The target is an Arf-GAP domain-containing protein from Protostomia.

Target sequence: MSSRSERDKAKQLQEKCQSVLNALLRDEDNKYCVDCDSKGPRWASWNIGVFLCIRCAGIHRNLGVHISKVKSVNLDSWTPEQVVSLQQMGNSS

Starting nanobody, numbered sequentially along the chain: QVQLVESGGGLVQVGGSLRLSCVVSGSVSIVVLLGWYRQAPGKRREMVADIFRKGITIYAGSVKGRFTISRDNAKKTSYLQMNNVKPEDTGVYYCRLFTENDYWGQGTQVTVSS

Folding the sequences together gives this model.
């Protein structure tokens, strides 16, 4: 009914997505770029379930979205499906 | 300068097994992705399996559960274990190395016979 109520729920969902991403970054396994071990990665490939530094994120972009779907943790918006995929892809190997 | 050398191809009977190897030589600072692709006559080259540095793998649906990719980072080598092979697995198998550049091997023939 109210588009304001729908916008409020969408905002809460985006905040939950960001909270999950921030929690994932606090995990010791995610403190270093998966490809080069650079400290403090702030990019992720959400279909692969890994965190990346900006250099390796650039390499992944050149691979193509059919292989690696890269987003900035801090600068891009995330959907719940992308966050769930990021959480679960390492477990589904 | 950078070379990929595939080995292990050949003739294999339906239901059998074959192990492919790919050795990367030369100077490469970052190895992001090692993979195996294949091309059957009259078809486009398709992804079979990819493996990232930490061992995370991606498989084509048609080979999942039958093929296993692995890598030895110290030896800069990838392996493709092909089990329970089918006639549709016949083709030329190419090793791929992806980093800041994209490198391919010359290919090794796998032929599945009944």
């Amino acid at each position: 009914m109210s588009s304001r109520s729908e916008r409020d729920k969408a905002k809460q969902l985006q905040e939950k997505c960001q909270s999950v991403l921030n929690a994932l970054l606090r995990d010791e396994d995610n403190k270093y770029c998966v490809d080069c071990d650079s400290k403090g990665p702030r990019w992720a490939s959400w279909n692969i379930g890994v965190f990346l530094c900006i250099r390796c994120a650039g390499i992944h972009r050149n691979l193509g979205v059919h292989i690696s779907k890269v987003k900035s943790v801090n600068l891009d918006s995330w959907t719940p499906e992308q966050v769930v995929s990021l959480q679960q892809m390492g477990n589904s190997s | 300068q950078v070379q990929l050398v595939e080995s292990g191809g050949g003739l294999v009977q339906v239901g059998g097994s074959l192990r492919l190897s790919c050795v990367v030589s030369g100077s490469v600072s970052i190895v992001v992705l090692l993979g195996w692709y294949r091309q059957a006559p009259g078809k486009r080259r398709e992804m079979v399996a990819d493996i990232f540095r930490k061992g995370i793998t991606i498989y084509a649906g048609s080979v999942k559960g039958r093929f296993t990719i692995s890598r030895d980072n110290a030896k800069k080598t990838s392996y493709l274990q092909m089990n329970n092979v089918k006639p549709e697995d016949t083709g030329v198998y190419y090793c791929r190395l992806f980093t800041e550049n994209d490198y391919w091997g010359q290919g090794t023939q796998v032929t599945v016979s009944s």

All structures and effects described here come from computation and were not measured by experiment.

Q: Is predicted binding gained or reduced with valine in place of the binder's Ile30?

A: Neither; predicted binding is about unchanged. In CDR1, isoleucine rests against the target's Arg55, while the shorter valine meets Asp35 instead, apparently an even trade. The starting design remains the parent sequence, the best so far and the basis for the next edit.

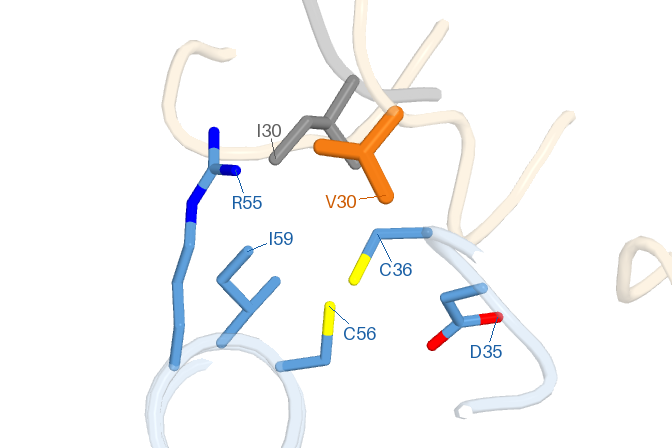
Valine in place of Ile30 near the target's Asp35 and Arg55, with the old side chain gray, the new one orange and target residues blue. Each close-up shows one of several predicted models, with close polar atoms joined by dashes; a bond that most other predictions lack is treated as absent in the text.

Q: Is histidine in place of Ile56 a neutral change as far as predicted binding goes?

A: No, it's predicted to be beneficial. Both side chains at this CDR2 position lie against the target's Ile48, but with histidine the binder's Ile58 also reaches the target's Ile67. The flat ring may let the loop settle more snugly. His56 joins the parent sequence.

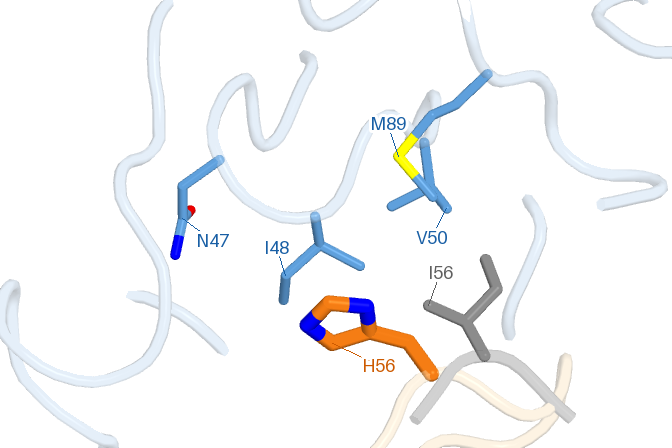
Histidine in place of Ile56, with the target's Ile48 and Met89.

Q: What do leucine in place of Ser29 and glutamine in place of Arg53 do to the interaction?

A: They are predicted to loosen it, and the model finds no reliable pose. Ser29 only grazes the target's Arg55, whereas Arg53 in CDR2 forms a salt bridge with the target's Asp37 and hydrogen bonds to the backbone of Val34 and Asp35. Losing that charge is a plausible cause, though the edits are not separated.

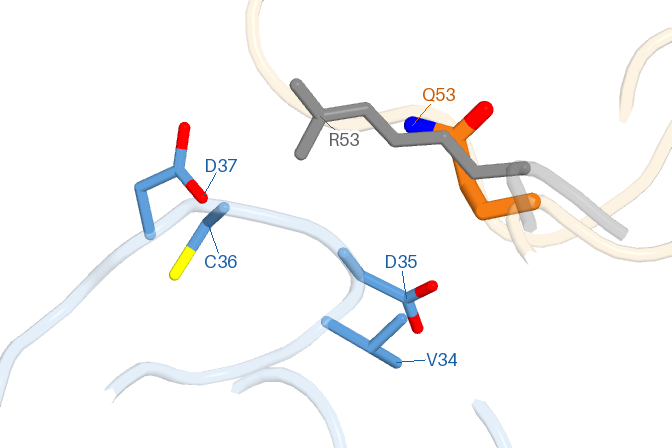
Glutamine in place of Arg53, with the target's Val34, Asp35 and Asp37.

Q: Is a design with phenylalanine in place of Ile30 expected to bind less well than the parent sequence?

A: Yes, weaker binding is predicted. In the current parent sequence, Ile30 nestles among the target's Cys36, Arg55, Cys56 and Ile59. The design has no dependable pose, so a spot that accepts valine may be too cramped for an aromatic ring.

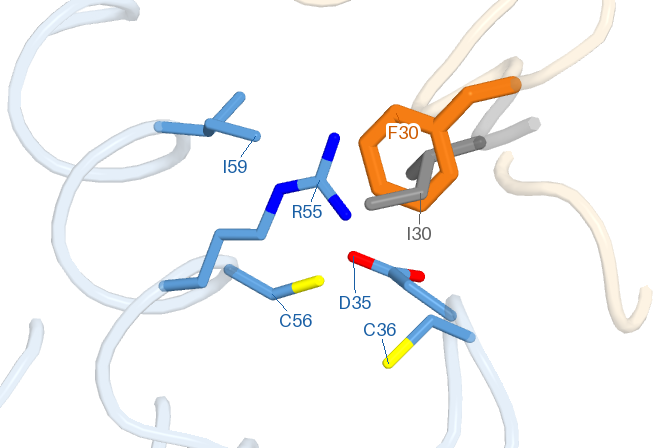
Phenylalanine in place of Ile30, with the target's Cys36, Arg55, Cys56 and Ile59.

Q: Do serine in place of Phe52 and isoleucine in place of Arg53 strengthen or weaken the complex?

A: They weaken it greatly in the prediction, leaving its arrangement uncertain. Phe52 in CDR2 covers a largely hydrophobic patch formed by the target's Ile48, His60, Leu63 and Ile67. Serine is too small and polar to do likewise, and isoleucine cannot pair with Asp37. Either loss could be responsible.

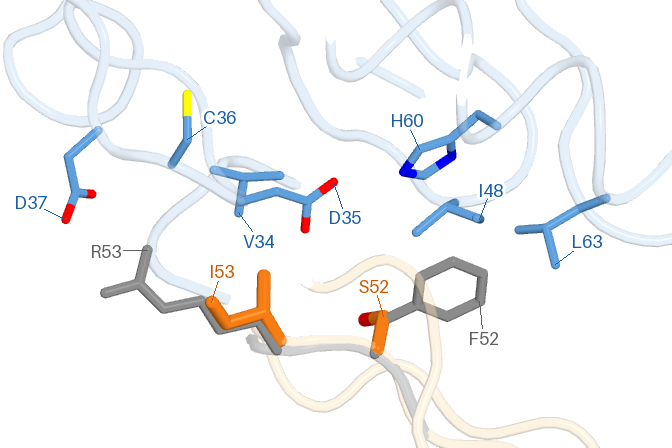
Serine in place of Phe52 and isoleucine in place of Arg53, laid onto the parent's pose near the target's Asp37, Ile48 and Leu63.

Q: Hypothetically, would isoleucine in place of Arg53 alone make this binder worse or better?

A: Much worse, by prediction, with no credible pose. This edit is damaging even with Phe52 intact, probably because a hydrocarbon side chain offers neither a charge for the target's Asp37 nor hydrogen bonds for the nearby backbone.

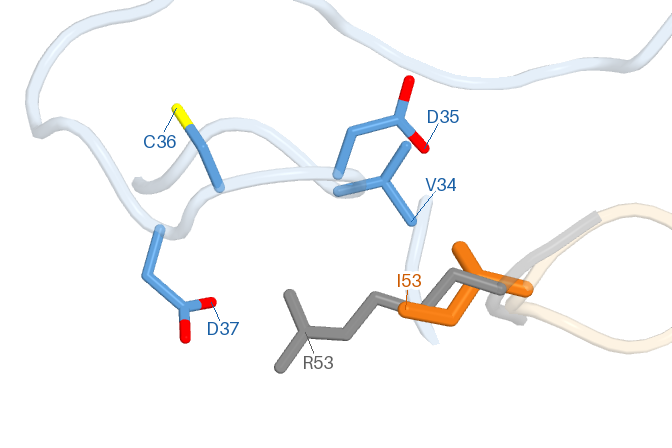
Isoleucine in place of Arg53, with the target's Val34, Asp35 and Asp37.

Q: Is predicted binding gained or reduced with leucine in place of Phe52?

A: Sharply reduced, according to the model, which cannot place the binder with confidence. Leucine is still hydrophobic, so the patch spanning the target's Ile48, His60, Leu63 and Ile67 seems to need the breadth or flatness of the ring as well.

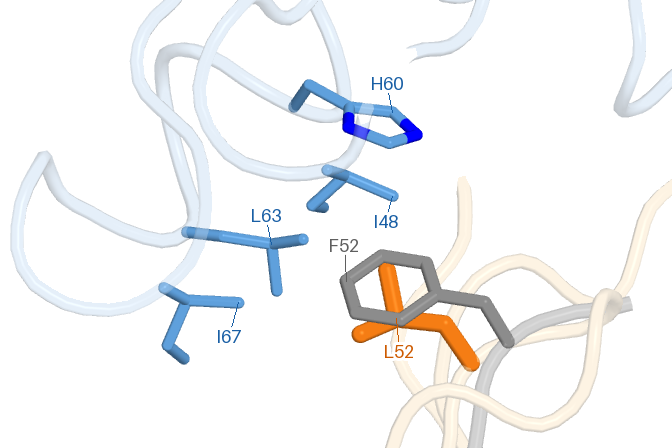
Leucine in place of Phe52, with the target's Ile48, His60, Leu63 and Ile67.

Q: Is aspartate in place of Phe52 a neutral change?

A: No, it's predicted to be highly detrimental, and no trustworthy pose emerges. Besides giving up the ring, the edit would press a charge against the target's Ile48, Leu63 and Ile67, which cannot compensate it for lost water.

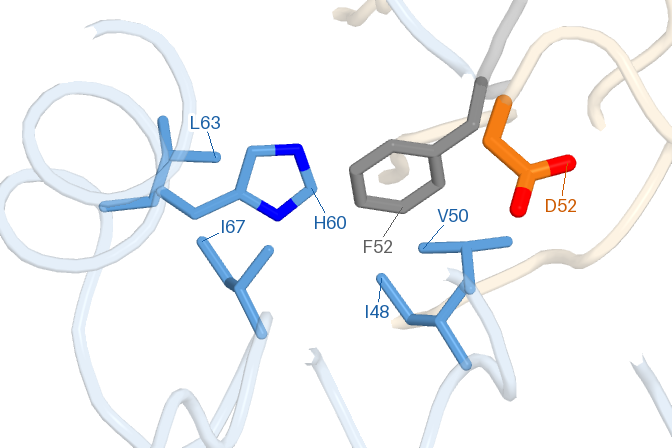
Aspartate in place of Phe52, with the target's Ile48, His60, Leu63 and Ile67.

Q: What does proline in place of His56 do to the interaction?

A: It loosens the modelled interaction. Proline still touches the target's Ile48, but the binder's Ile58 loses the contact with Ile67 that arrived with histidine. Position 56 therefore seems to influence how the neighboring stretch of CDR2 sits. His56 stays.

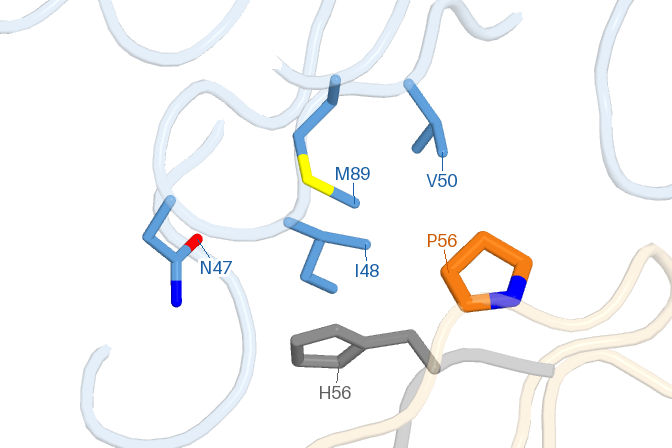
Proline in place of His56, with the target's Ile48 and Met89.

Q: Is weaker binding expected with asparagine in place of Lys54 and arginine in place of Ile58?

A: No; better binding is predicted. Lys54 lies against the target's Val34 and Asn91, while the shorter asparagine meets Val50. Arg58 keeps the contact with the target's Ile67, presumably through its hydrocarbon stem, and the binder's His56 now reaches Met89. Neither CDR2 edit can be credited alone, and both enter the parent sequence.

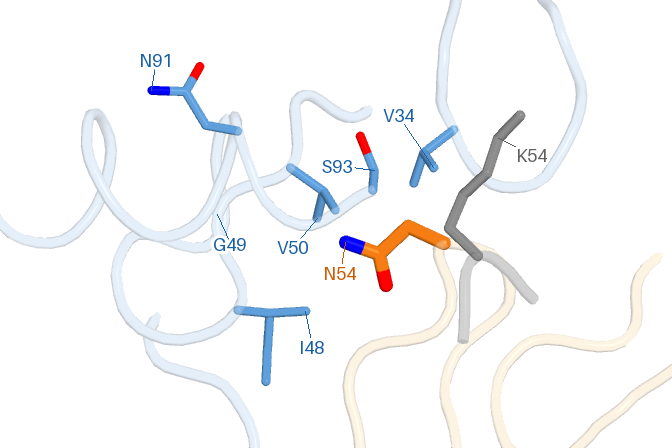
Asparagine in place of Lys54, with the target's Val34, Val50 and Asn91.

Q: Does phenylalanine in place of Arg53 strengthen or weaken the complex?

A: It is computed to weaken it severely, with no settled pose. Phenylalanine has bulk but cannot supply the salt bridge to the target's Asp37 or the side-chain hydrogen bonds. As with isoleucine, the missing polar chemistry is the likely cause.

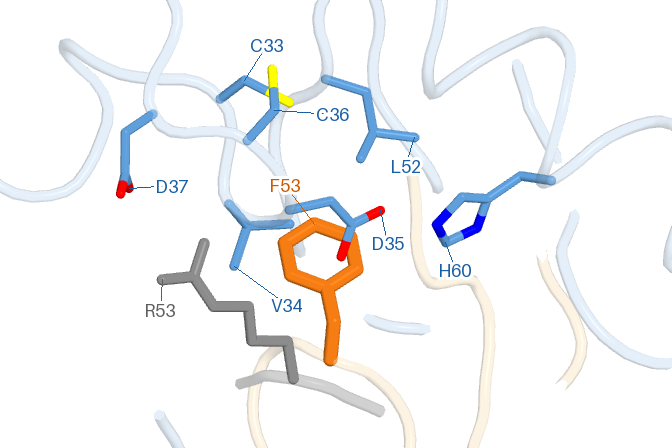
Phenylalanine in place of Arg53, laid onto the parent's pose near the target's Val34, Asp35 and Asp37.

Q: Hypothetically, would proline in place of Val32 make this binder worse or better?

A: Far worse, the prediction says, and the binding mode becomes unclear. Val32 fits against the target's Asp35, Ile59 and His60. Proline is similar in size but constrains the backbone and removes its amide hydrogen, which may distort CDR1.

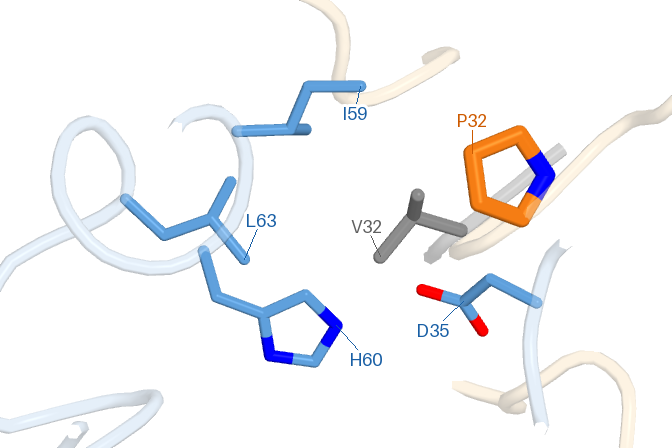
Proline in place of Val32, with the target's Asp35, Ile59 and His60.

Q: Is predicted binding gained or reduced with valine in place of both Ile30 and Phe52?

A: Greatly reduced in the model, with no reliable pose. Valine at 30 is tolerated alone in the starting design, so suspicion falls on position 52. There valine would cover even less of the target's Ile48, His60, Leu63 and Ile67 than leucine.

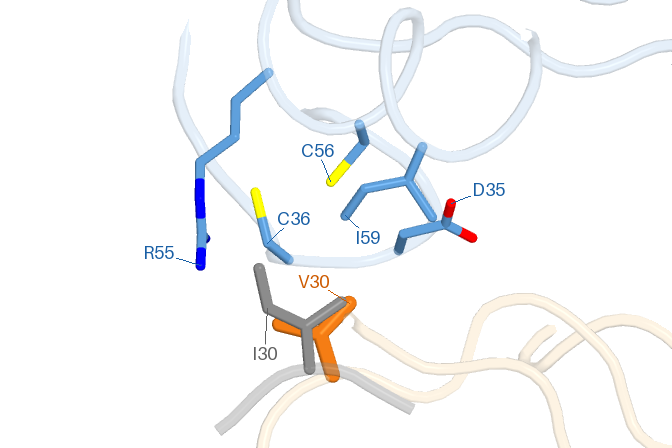
Valine in place of Ile30, with the target's Cys36, Arg55 and Cys56.

Q: Are tyrosine in place of Ile30 and serine in place of Val32 neutral together?

A: No, they're predicted to be very detrimental, leaving the pose in doubt. Tyrosine may crowd the target's Cys36 and Cys56, as suspected for phenylalanine, while serine offers less hydrophobic surface to Ile59 and His60. Their separate effects are unknown.

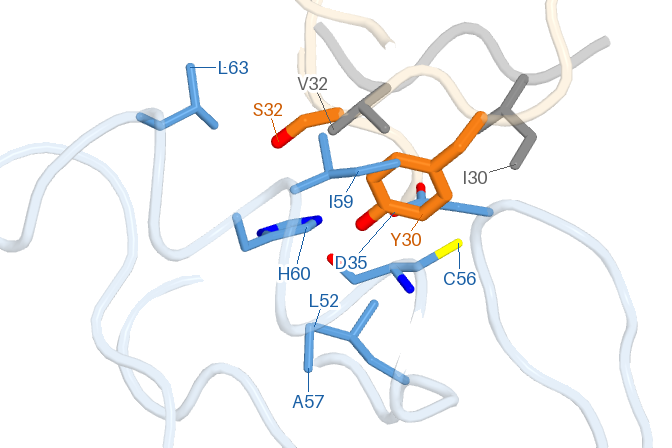
Tyrosine in place of Ile30 and serine in place of Val32, laid onto the parent's pose near the target's Cys56, Ile59 and His60.

Q: What does glutamine in place of Phe98 do to the interaction?

A: It tightens the predicted interaction considerably. Phe98 in CDR3 touches the target's Ile59, Asn62 and Leu63, whereas glutamine retains only Leu63. The contacts do not explain the gain, though a flexible, polar side chain may be easier to accommodate here. Gln98 is carried into the parent sequence.

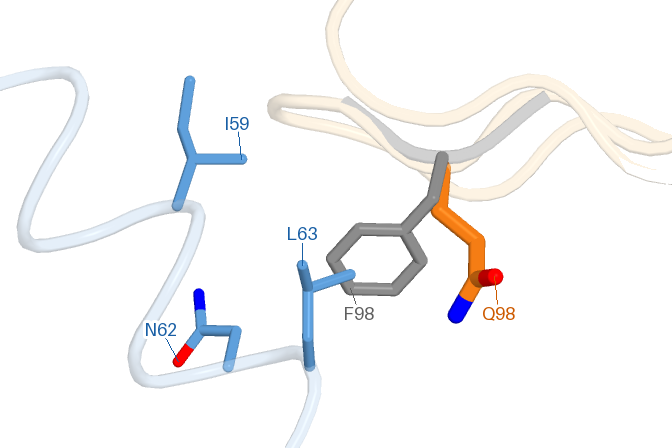
Glutamine in place of Phe98, with the target's Ile59, Asn62 and Leu63.

Q: Is a design with proline in place of Leu33 expected to bind less well than the parent sequence?

A: Yes, much weaker binding is predicted, and no convincing pose is found. Leu33 in CDR1 makes a hydrophobic contact with the target's Leu63. Proline has less reach and may also disturb the backbone where the loop joins the framework.

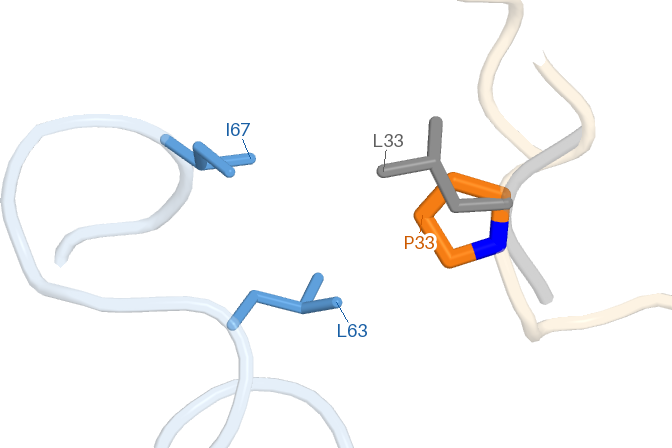
Proline in place of Leu33, laid onto the parent's pose near the target's Leu63 and Ile67.

Q: Do phenylalanine in place of Ser29 and serine in place of Arg58 strengthen or weaken the complex?

A: They weaken the modelled complex greatly. Phe29 gains packing against the target's Arg55 and Ile59, and the binder's Asn54 picks up Val34. However, Ile30 loses the target's Arg55 and Cys56, Val32 loses His60, and Ser58 has no lasting contact where arginine meets Ile67. The new ring may displace CDR1, but either edit could account for the decline.

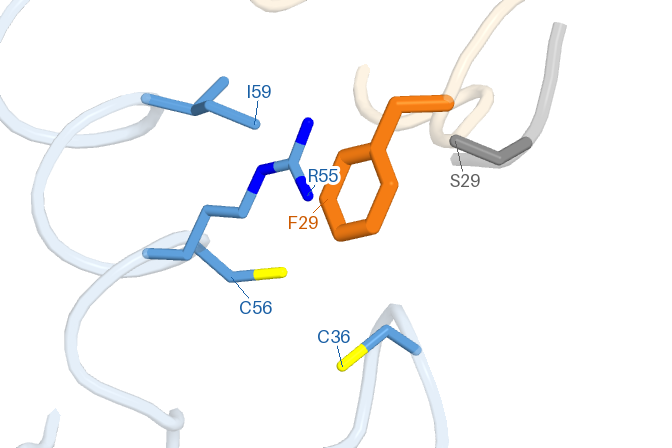
Phenylalanine in place of Ser29, with the target's Arg55 and Ile59.

Q: Hypothetically, would leucine in place of Asn54 make this binder worse or better?

A: Much worse is the prediction, with no dependable pose. Asn54 touches the target's Val50, which might seem to invite leucine, so that contact does not explain the result. Both lysine and asparagine support a pose, suggesting that this position suits a polar side chain.

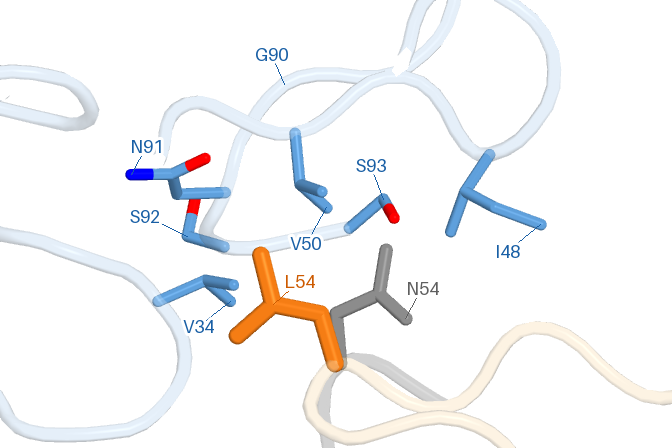
Leucine in place of Asn54, laid onto the parent's pose near the target's Val34, Val50 and Asn91.

Q: Is predicted binding gained or reduced with arginine in place of Ile30 and lysine in place of Asn54?

A: Reduced, as computed. Lys54 touches the target's Val34 and Val50 and hydrogen bonds to the backbone of Gly49 and Gly90. Arg30 packs against Cys36, Cys56 and Ile59 but brings its positive charge close to the target's Arg55, and the binder's Val32 loses His60. Repulsion may outweigh the new bonds, although the edits are not tested apart.

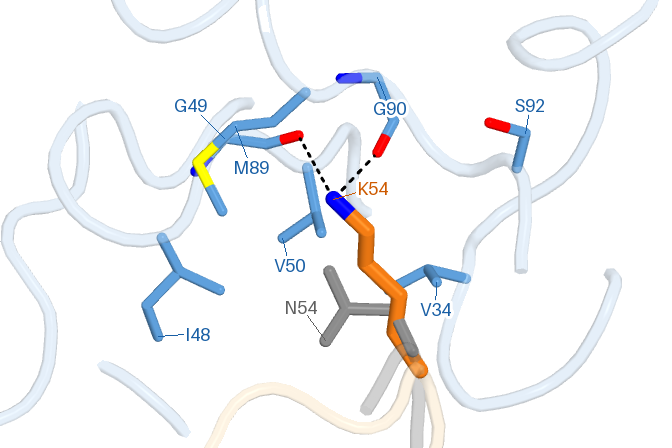
Lysine in place of Asn54, with the target's Val34, Gly49, Val50 and Gly90.

The best design overall carries Asn54, His56, Arg58 and Gln98. It has a confidently modelled interface and is predicted to bind far better than the starting nanobody.

Final sequence: QVQLVESGGGLVQVGGSLRLSCVVSGSVSIVVLLGWYRQAPGKRREMVADIFRNGHTRYAGSVKGRFTISRDNAKKTSYLQMNNVKPEDTGVYYCRLQTENDYWGQGTQVTVSS

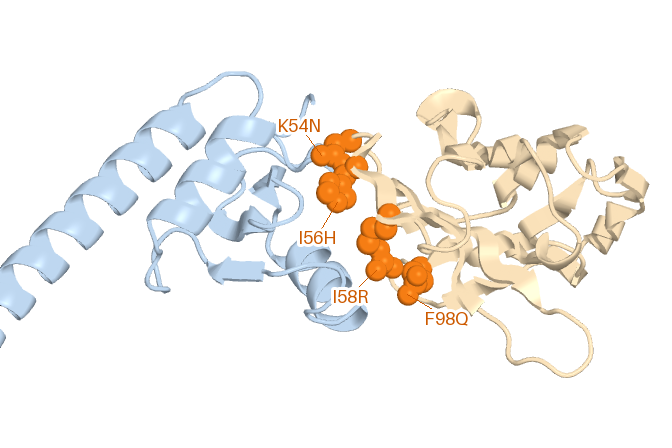
The whole final complex, with the target pale blue, the binder pale orange and the side chains that differ from the start as orange spheres.

Against this target, the predictions favor two anchors in CDR2: the aromatic ring of Phe52 on the target's Ile48, His60, Leu63 and Ile67, and the charge of Arg53 at Asp37 and the adjoining backbone. Around them, they favor histidine at 56 against Ile48, and polar asparagine at 54 paired with a long arginine at 58 that reaches Ile67. In CDR1 they favor aliphatic residues at 30, 32 and 33. In CDR3 they prefer glutamine to phenylalanine at 98, while Glu100, never varied, keeps a salt bridge with the target's Arg55.

They disfavor smaller side chains at 52, uncharged ones at 53, leucine at 54, an aromatic ring at 30 and proline at 32, 33 or 56. On the less certain evidence of paired edits, bulk at 29 and a positive charge at 30, beside the target's Arg55, are also best avoided.